# Nanobody variants against a minor capsid protein

This site on the minor capsid protein posed a mixed chemical problem: a binder had to cover nonpolar side chains on the strands while accommodating the polar groups of neighbouring loops. All structures and binding changes described here were computed, and none was confirmed by measurement.

Target sequence: MKPIPKKLLIHTIMLYEKTSIDKWGSEKLDDGQVLTKVRIEPSNQIVRDKNNSEIQLAATLFYDCRNSQPIGINFKVDQIIDFNGQKHQIKTIEPLYDNLKLHHYEIGMVRYGKN

Starting nanobody: QVQLVESGGALVQPGGSLRLSCAASGRTSEIDVVRWYRQAPGKEREWVAYIIMNGPWKLYEDSVKGRFTISRDDARNTVYLQMNSLKPEDTAVYYCAAESLKIAKRPGYWGQGTQVTVSS

A model of the two together, with the target as the first chain:
Amino acid sequence: MKPIPKKLLIHTIMLYEKTSIDKWGSEKLDDGQVLTKVRIEPSNQIVRDKNNSEIQLAATLFYDCRNSQPIGINFKVDQIIDFNGQKHQIKTIEPLYDNLKLHHYEIGMVRYGKN
Amino acid sequence: QVQLVESGGALVQPGGSLRLSCAASGRTSEIDVVRWYRQAPGKEREWVAYIIMNGPWKLYEDSVKGRFTISRDDARNTVYLQMNSLKPEDTAVYYCAAESLKIAKRPGYWGQGTQVTVSS
Repeated sequence: MKPIPKKLLIHTIMLYEKTSIDKWGSEKLDDGQVLTKVRIEPSNQIVRDKNNSEIQLAATLFYDCRNSQPIGINFKVDQIIDFNGQKHQIKTIEPLYDNLKLHHYEIGMVRYGKN
Repeated sequence: QVQLVESGGALVQPGGSLRLSCAASGRTSEIDVVRWYRQAPGKEREWVAYIIMNGPWKLYEDSVKGRFTISRDDARNTVYLQMNSLKPEDTAVYYCAAESLKIAKRPGYWGQGTQVTVSS
């Protein structure tokens, strides 16, 4: 299976970890990791999270393990992704393999915060 | 080895403007991202803006969006932060940091900081 074509990987995002909750109950984020050469697509797909709850996605992130940067990203549920000033929360992580090698991730996300 | 030197910090009145510079030297070809951070007294450091060195991509923290502009001069290996409509809340030491996107979470290089004070 060929990598996702570079011409489709046209987006740049920030990936944040949640670090703490402030005294007003707002979640704090770290400084974040820039990701380049990824793809964000809108989604209305309904998926089930690890607790078997139904979630309506707002977007899907495509990260190609060969063409996206940087390498070594460890995606986790509940991380925050900022795309064009719109924050999203990761709800599903689907690794797709080509034979014995990880090919790409499809990351399901919902809107996050007070937009 | 990469060295970063910030300059341009000053005392300005509210509503004023400043341009900060972040001059890079050394192995500058390894720099993929430059970020501006700021830290006010008694507060945690926060990122302000970033720029990708080999593309047009920029991102701004919400409180500075529309007022600050990050840019670069590749010939001088320098990144700028143009700060307009300055507010007292923008008072902080401003730092630039450089990083590579080869491997996630690689430690970055930091400048020493430049003081910006917005006060009557």

In the starting model, the binder's CDR1 and CDR2 loops lay against target Thr12, Met14 and Val34, while CDR3 followed the target loop from Pro70 to Ile73. Each mutant was built on, and compared with, the best design so far, called the baseline.

Mutant 1. A104V enlarged a CDR3 alanine that touched target Pro70, Gly72 and Ile73 and shared a backbone hydrogen bond with Ile71. Grafting it onto the baseline left the predicted grip about the same. Valine kept those contacts and added target Gln33, but gains here and elsewhere may have been offset by losses, including binder Arg45's salt bridge to target Asp31. Alanine stayed.

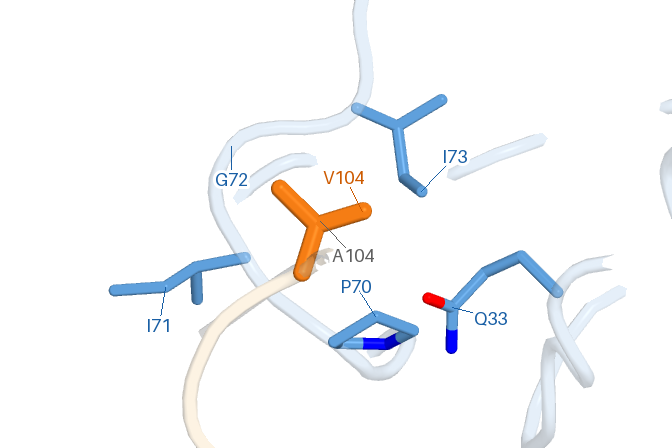
A104V beside target Gln33 and Pro70 to Ile73, with the old side chain gray, the new one orange and target residues blue. Here and below, any dashes link polar atoms that lie close in one sampled model; some don't hold up in repeat predictions, and the text doesn't count them.

Mutant 2. E99G removed a CDR3 glutamate that only grazed target Val34. Introduced into the binder, it compromised predicted affinity. No reliable bound model emerged. So faint a contact did not explain the loss, although glycine may have made the loop too flexible.

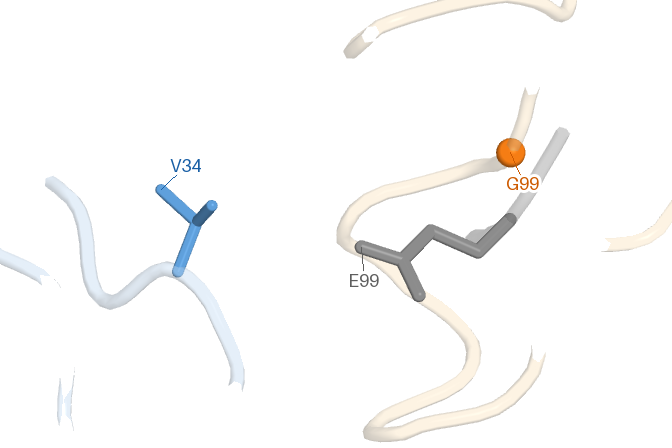
E99G near target Val34.

Mutant 3. R35K replaced a CDR1 arginine that rested on target Met14 and hydrogen-bonded to the backbone of Asp31 and Gly32. If tested, it was expected to come out roughly level with the baseline. Lysine kept only the Gly32 bond, while binder Tyr37 picked up one to target Asp31, perhaps compensating. Arginine was retained.

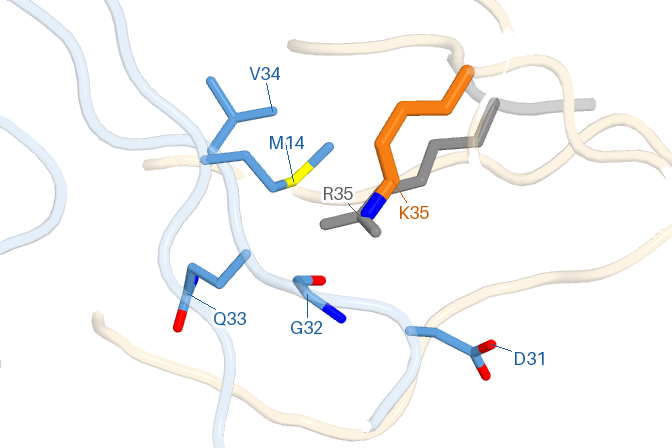
R35K with target Met14, Asp31 and Gly32.

Mutant 4. I52M changed a CDR2 isoleucine that scarcely reached target Val34 and Thr36. With methionine in place, the binder was predicted to bind far more tightly. Met52 settled against target Thr12 and Thr36, while binder Trp47 gained contact with target Met14 and binder Leu59 with target Asp82. A side chain that did not branch next to the backbone probably fitted these strands better. This became the baseline.

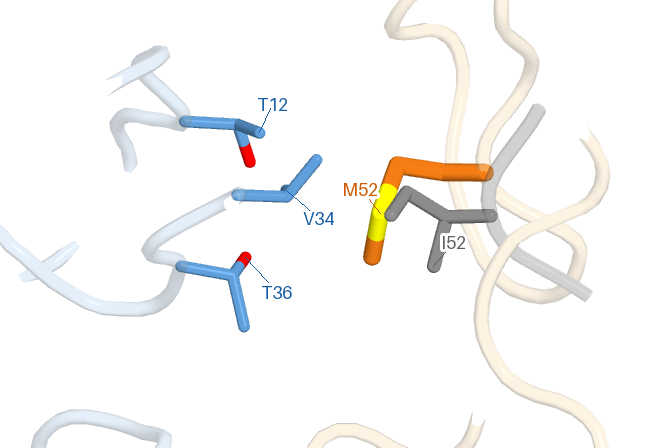
I52M with target Thr12, Val34 and Thr36.

Mutant 5. A104G stripped the methyl group from the binder alanine, which now lay against target Pro70 and Gly72 and still bonded to Ile71. Predicted binding deteriorated sharply. The binder could not be placed with confidence, perhaps because glycine both gave up packing and loosened the hydrogen-bonded backbone.

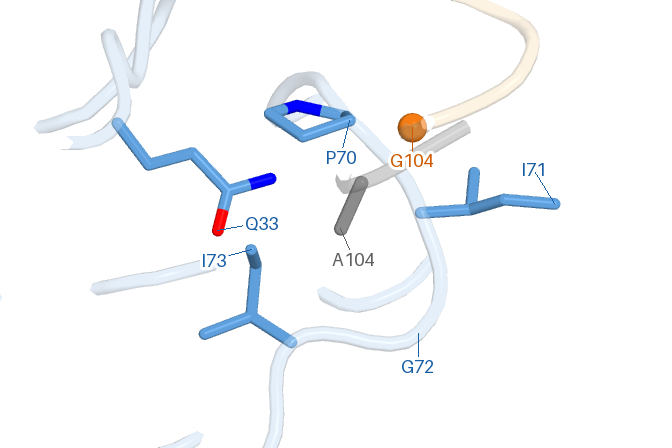
A104G beside target Pro70, Ile71 and Gly72.

Mutant 6. L101I moved the branch point of a CDR3 leucine that covered target Val34 and Thr36. The computed effect on affinity was detrimental. Isoleucine touched the same pair, but binder Met52 lost target Thr36, suggesting that the new shape disturbed their shared packing.

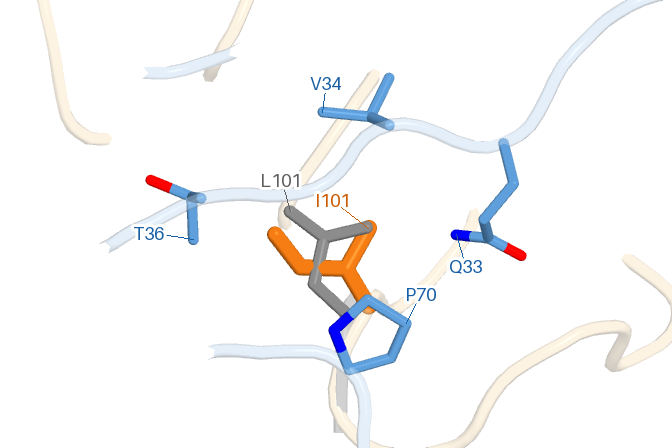
L101I with target Val34 and Thr36.

Mutant 7. Y50R put arginine in place of a CDR2 tyrosine lying on target Met14 and Val34. Adding it to the baseline greatly loosened the predicted grip. No dependable complex was found, plausibly because burying a charge against two nonpolar side chains was costly.

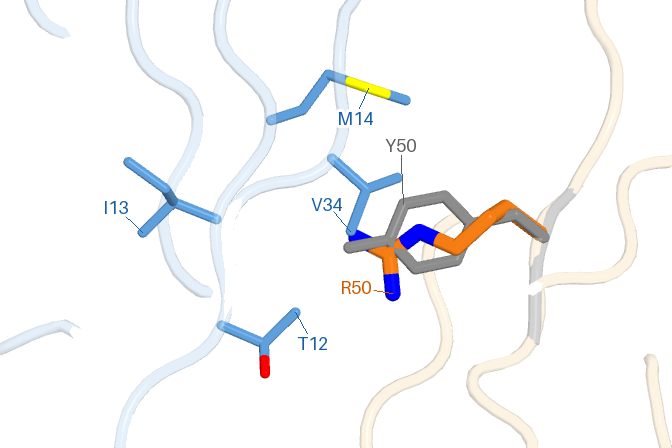
Y50R laid onto the baseline's pose, near target Met14 and Val34.

Mutant 8. K105L replaced a CDR3 lysine whose backbone hydrogen-bonded to target Gln33. The edit severely compromised predicted affinity, leaving no trustworthy binding geometry. Leucine offered the same backbone groups, so that contact did not account for the result.

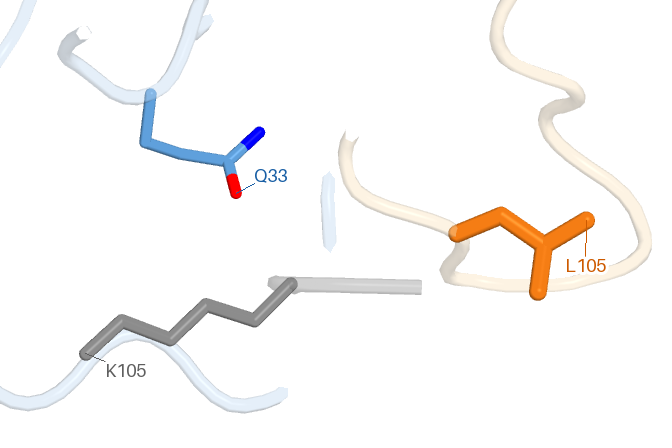
K105L overlaid on the baseline's pose beside target Gln33.

Mutant 9. L101K introduced a charge where the binder leucine met target Val34 and Thr36. It was predicted to fall far behind the baseline. The model gave no clear placement, and lysine probably paid too much to shed water on this largely nonpolar patch.

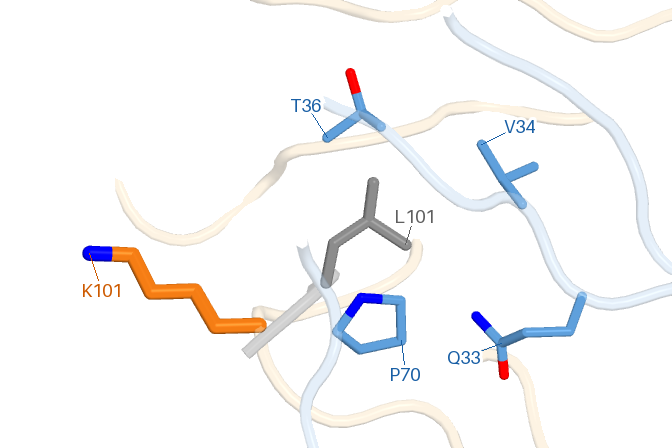
L101K placed on the baseline's pose, with target Val34 and Thr36.

Mutant 10. L59R swapped a CDR2 leucine touching target Met14 and Asp82 for arginine. The resulting binder was predicted to bind much more loosely. Arginine formed no salt bridge with Asp82 and merely brushed target Asn84, while binder Arg35 and Trp47 also lost target Met14. That lost packing apparently outweighed a new salt bridge between binder Glu44 and target Lys28.

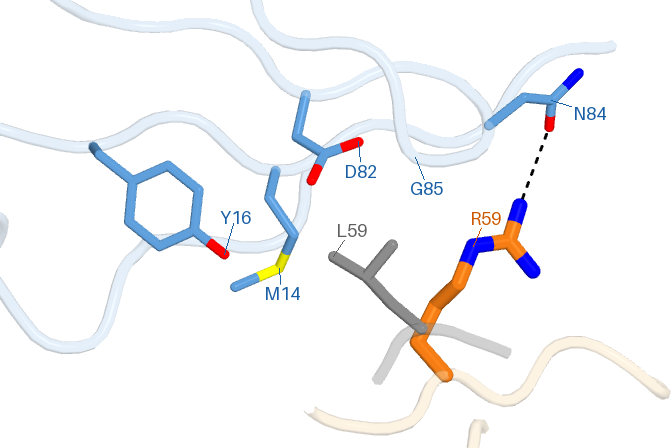
L59R with target Met14, Asp82 and Asn84.

Mutant 11. A104P put proline at the binder alanine that touched target Pro70 and Gly72 and paired with the Ile71 backbone. Modelled binding deteriorated greatly, with no convincing bound arrangement. Proline's missing amide hydrogen and rigid ring likely disrupted that pairing.

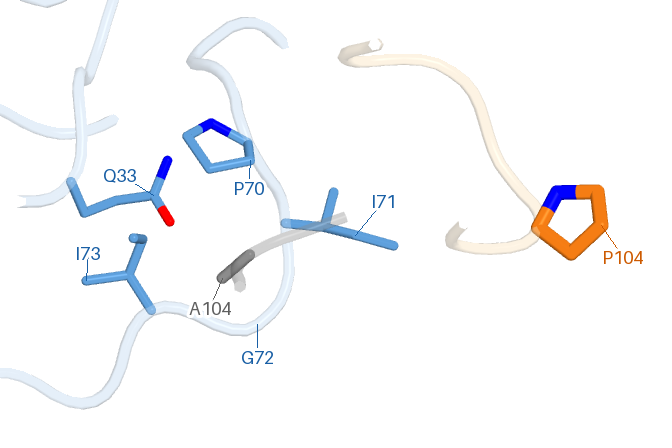
A104P laid onto the baseline's pose beside target Pro70 to Ile73.

Mutant 12. R35L substituted leucine for the binder arginine that contacted target Met14 and the backbone of Asp31 and Gly32. The expected effect on affinity was strongly detrimental, and no reliable complex resulted. Unlike arginine or lysine, leucine had no side-chain hydrogen-bond donor, which this stretch of target backbone seemed to need.

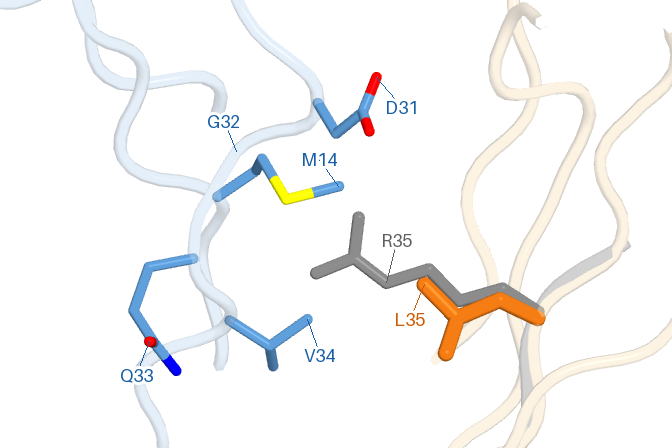
R35L overlaid on the baseline's pose, with target Met14, Asp31 and Gly32.

Mutant 13. A104Y set an aromatic ring where the binder alanine met target Pro70, Ile71 and Gly72. Grafted onto the baseline, it loosened the predicted grip. Tyrosine added target Gln33 and Ile73, but binder Ile103 lost target Ile71 and binder Met52 lost target Thr36. Its bulk may have shifted the binder, buying local contacts at a cost elsewhere.

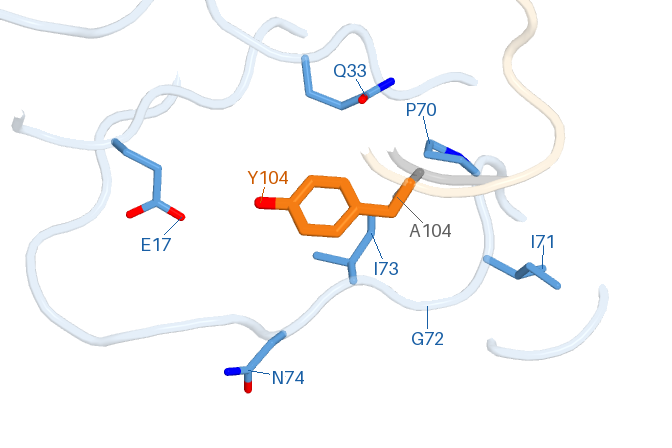
A104Y with target Gln33 and Pro70 to Asn74.

Mutant 14. W57M replaced a CDR2 tryptophan spanning target His11, Thr12 and Phe83. The edit gave a lower predicted affinity. Methionine retained only Thr12, and binder Trp47 and Met52 lost target Met14 and Thr36, respectively. The broad ring probably supplied a surface that a slender chain could not.

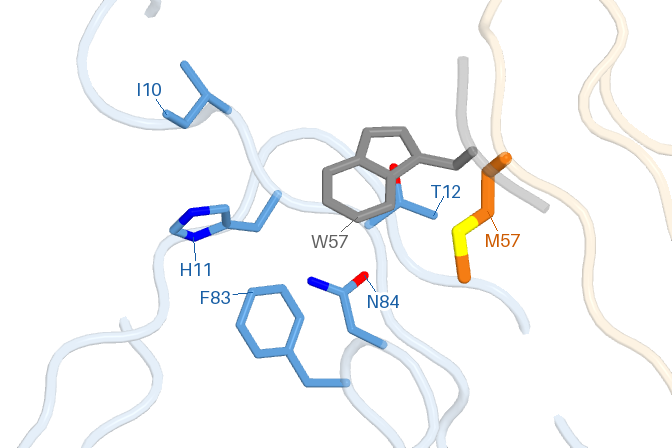
W57M with target His11, Thr12 and Phe83.

Mutant 15. K102N shortened and neutralized a CDR3 lysine that shared a backbone hydrogen bond with target Ile71. In a test, it was expected to trail the baseline by a wide margin. Its placement was uncertain. The backbone contact offered no direct explanation, though asparagine might have favored another loop shape.

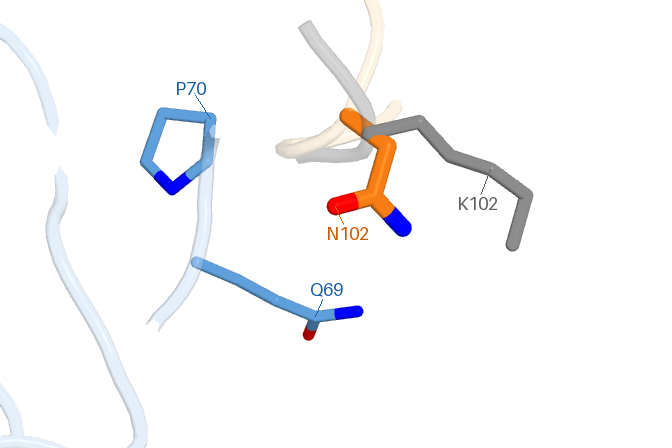
K102N placed on the baseline's pose near target Gln69 and Pro70.

Mutant 16. Y50L exchanged the binder tyrosine on target Met14 and Val34 for leucine. Once it was made, the binder was predicted to bind more tightly. Leucine kept only Val34, and some neighbouring contacts lapsed, including binder Met52's with target Thr12. However, binder Trp47 gained a hydrogen bond to the target Asp31 backbone, and binder Trp57 reached target Ile13 and Val34. A smaller residue that remained nonpolar may have let both tryptophans settle. This became the baseline.

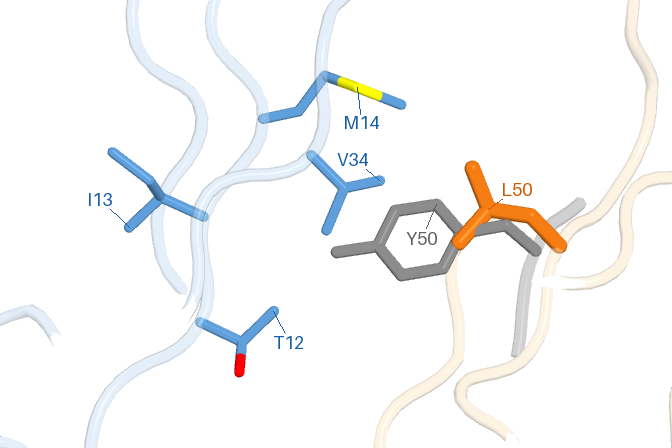
Y50L with target Ile13, Met14 and Val34.

Mutant 17. M52L replaced the binder methionine resting on target Thr36. Predicted binding remained comparable. Leucine held the same contact, consistent with a preference for a nonpolar chain without isoleucine's early branch. Methionine stayed.

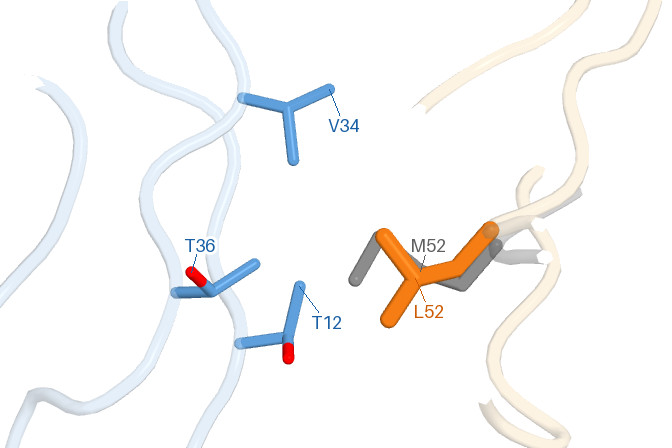
M52L with target Thr12, Val34 and Thr36.

The best design of the series carried I52M and Y50L. It had a confidently modelled interface and was predicted to bind far better than the start.

Final sequence: QVQLVESGGALVQPGGSLRLSCAASGRTSEIDVVRWYRQAPGKEREWVALIMMNGPWKLYEDSVKGRFTISRDDARNTVYLQMNSLKPEDTAVYYCAAESLKIAKRPGYWGQGTQVTVSS

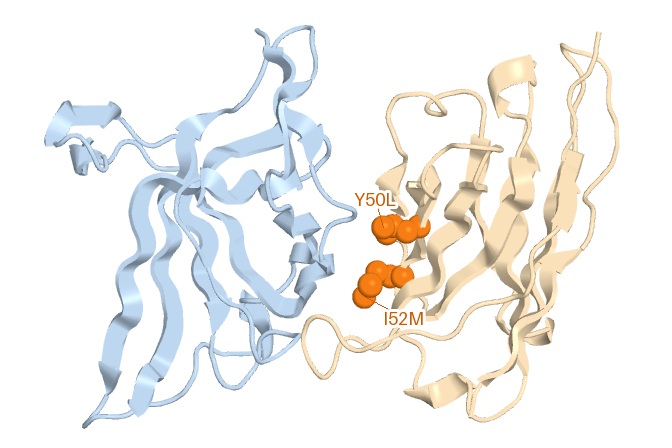
The final complex, with the target pale blue, the binder pale orange and the I52M and Y50L side chains as orange spheres.

The predictions favored nonpolar cover for the target's strands. Binder Val33, Leu50, Trp57 and Leu101 gathered around target Val34, binder Met52 and Leu101 covered target Thr36, and binder Trp47 and Leu59 met target Met14. Shape mattered too: the preferred binder residues were leucine at 50 and 101, methionine or leucine at 52, and tryptophan at 57.

At the target's loops, the predictions favored hydrogen bonds to the backbone: arginine or lysine at binder position 35 facing target Gly32, and the backbone of binder positions 102 and 104 paired with target Ile71. Alanine suited position 104, and valine was tolerated in the starting design. The binder edits they disfavored were positive charge at 50, 59 or 101, leucine at 35, and glycine, proline or tyrosine at 104. They also favored keeping binder Glu99, Lys102 and Lys105, whose side chains seemed to matter more than their contacts suggested.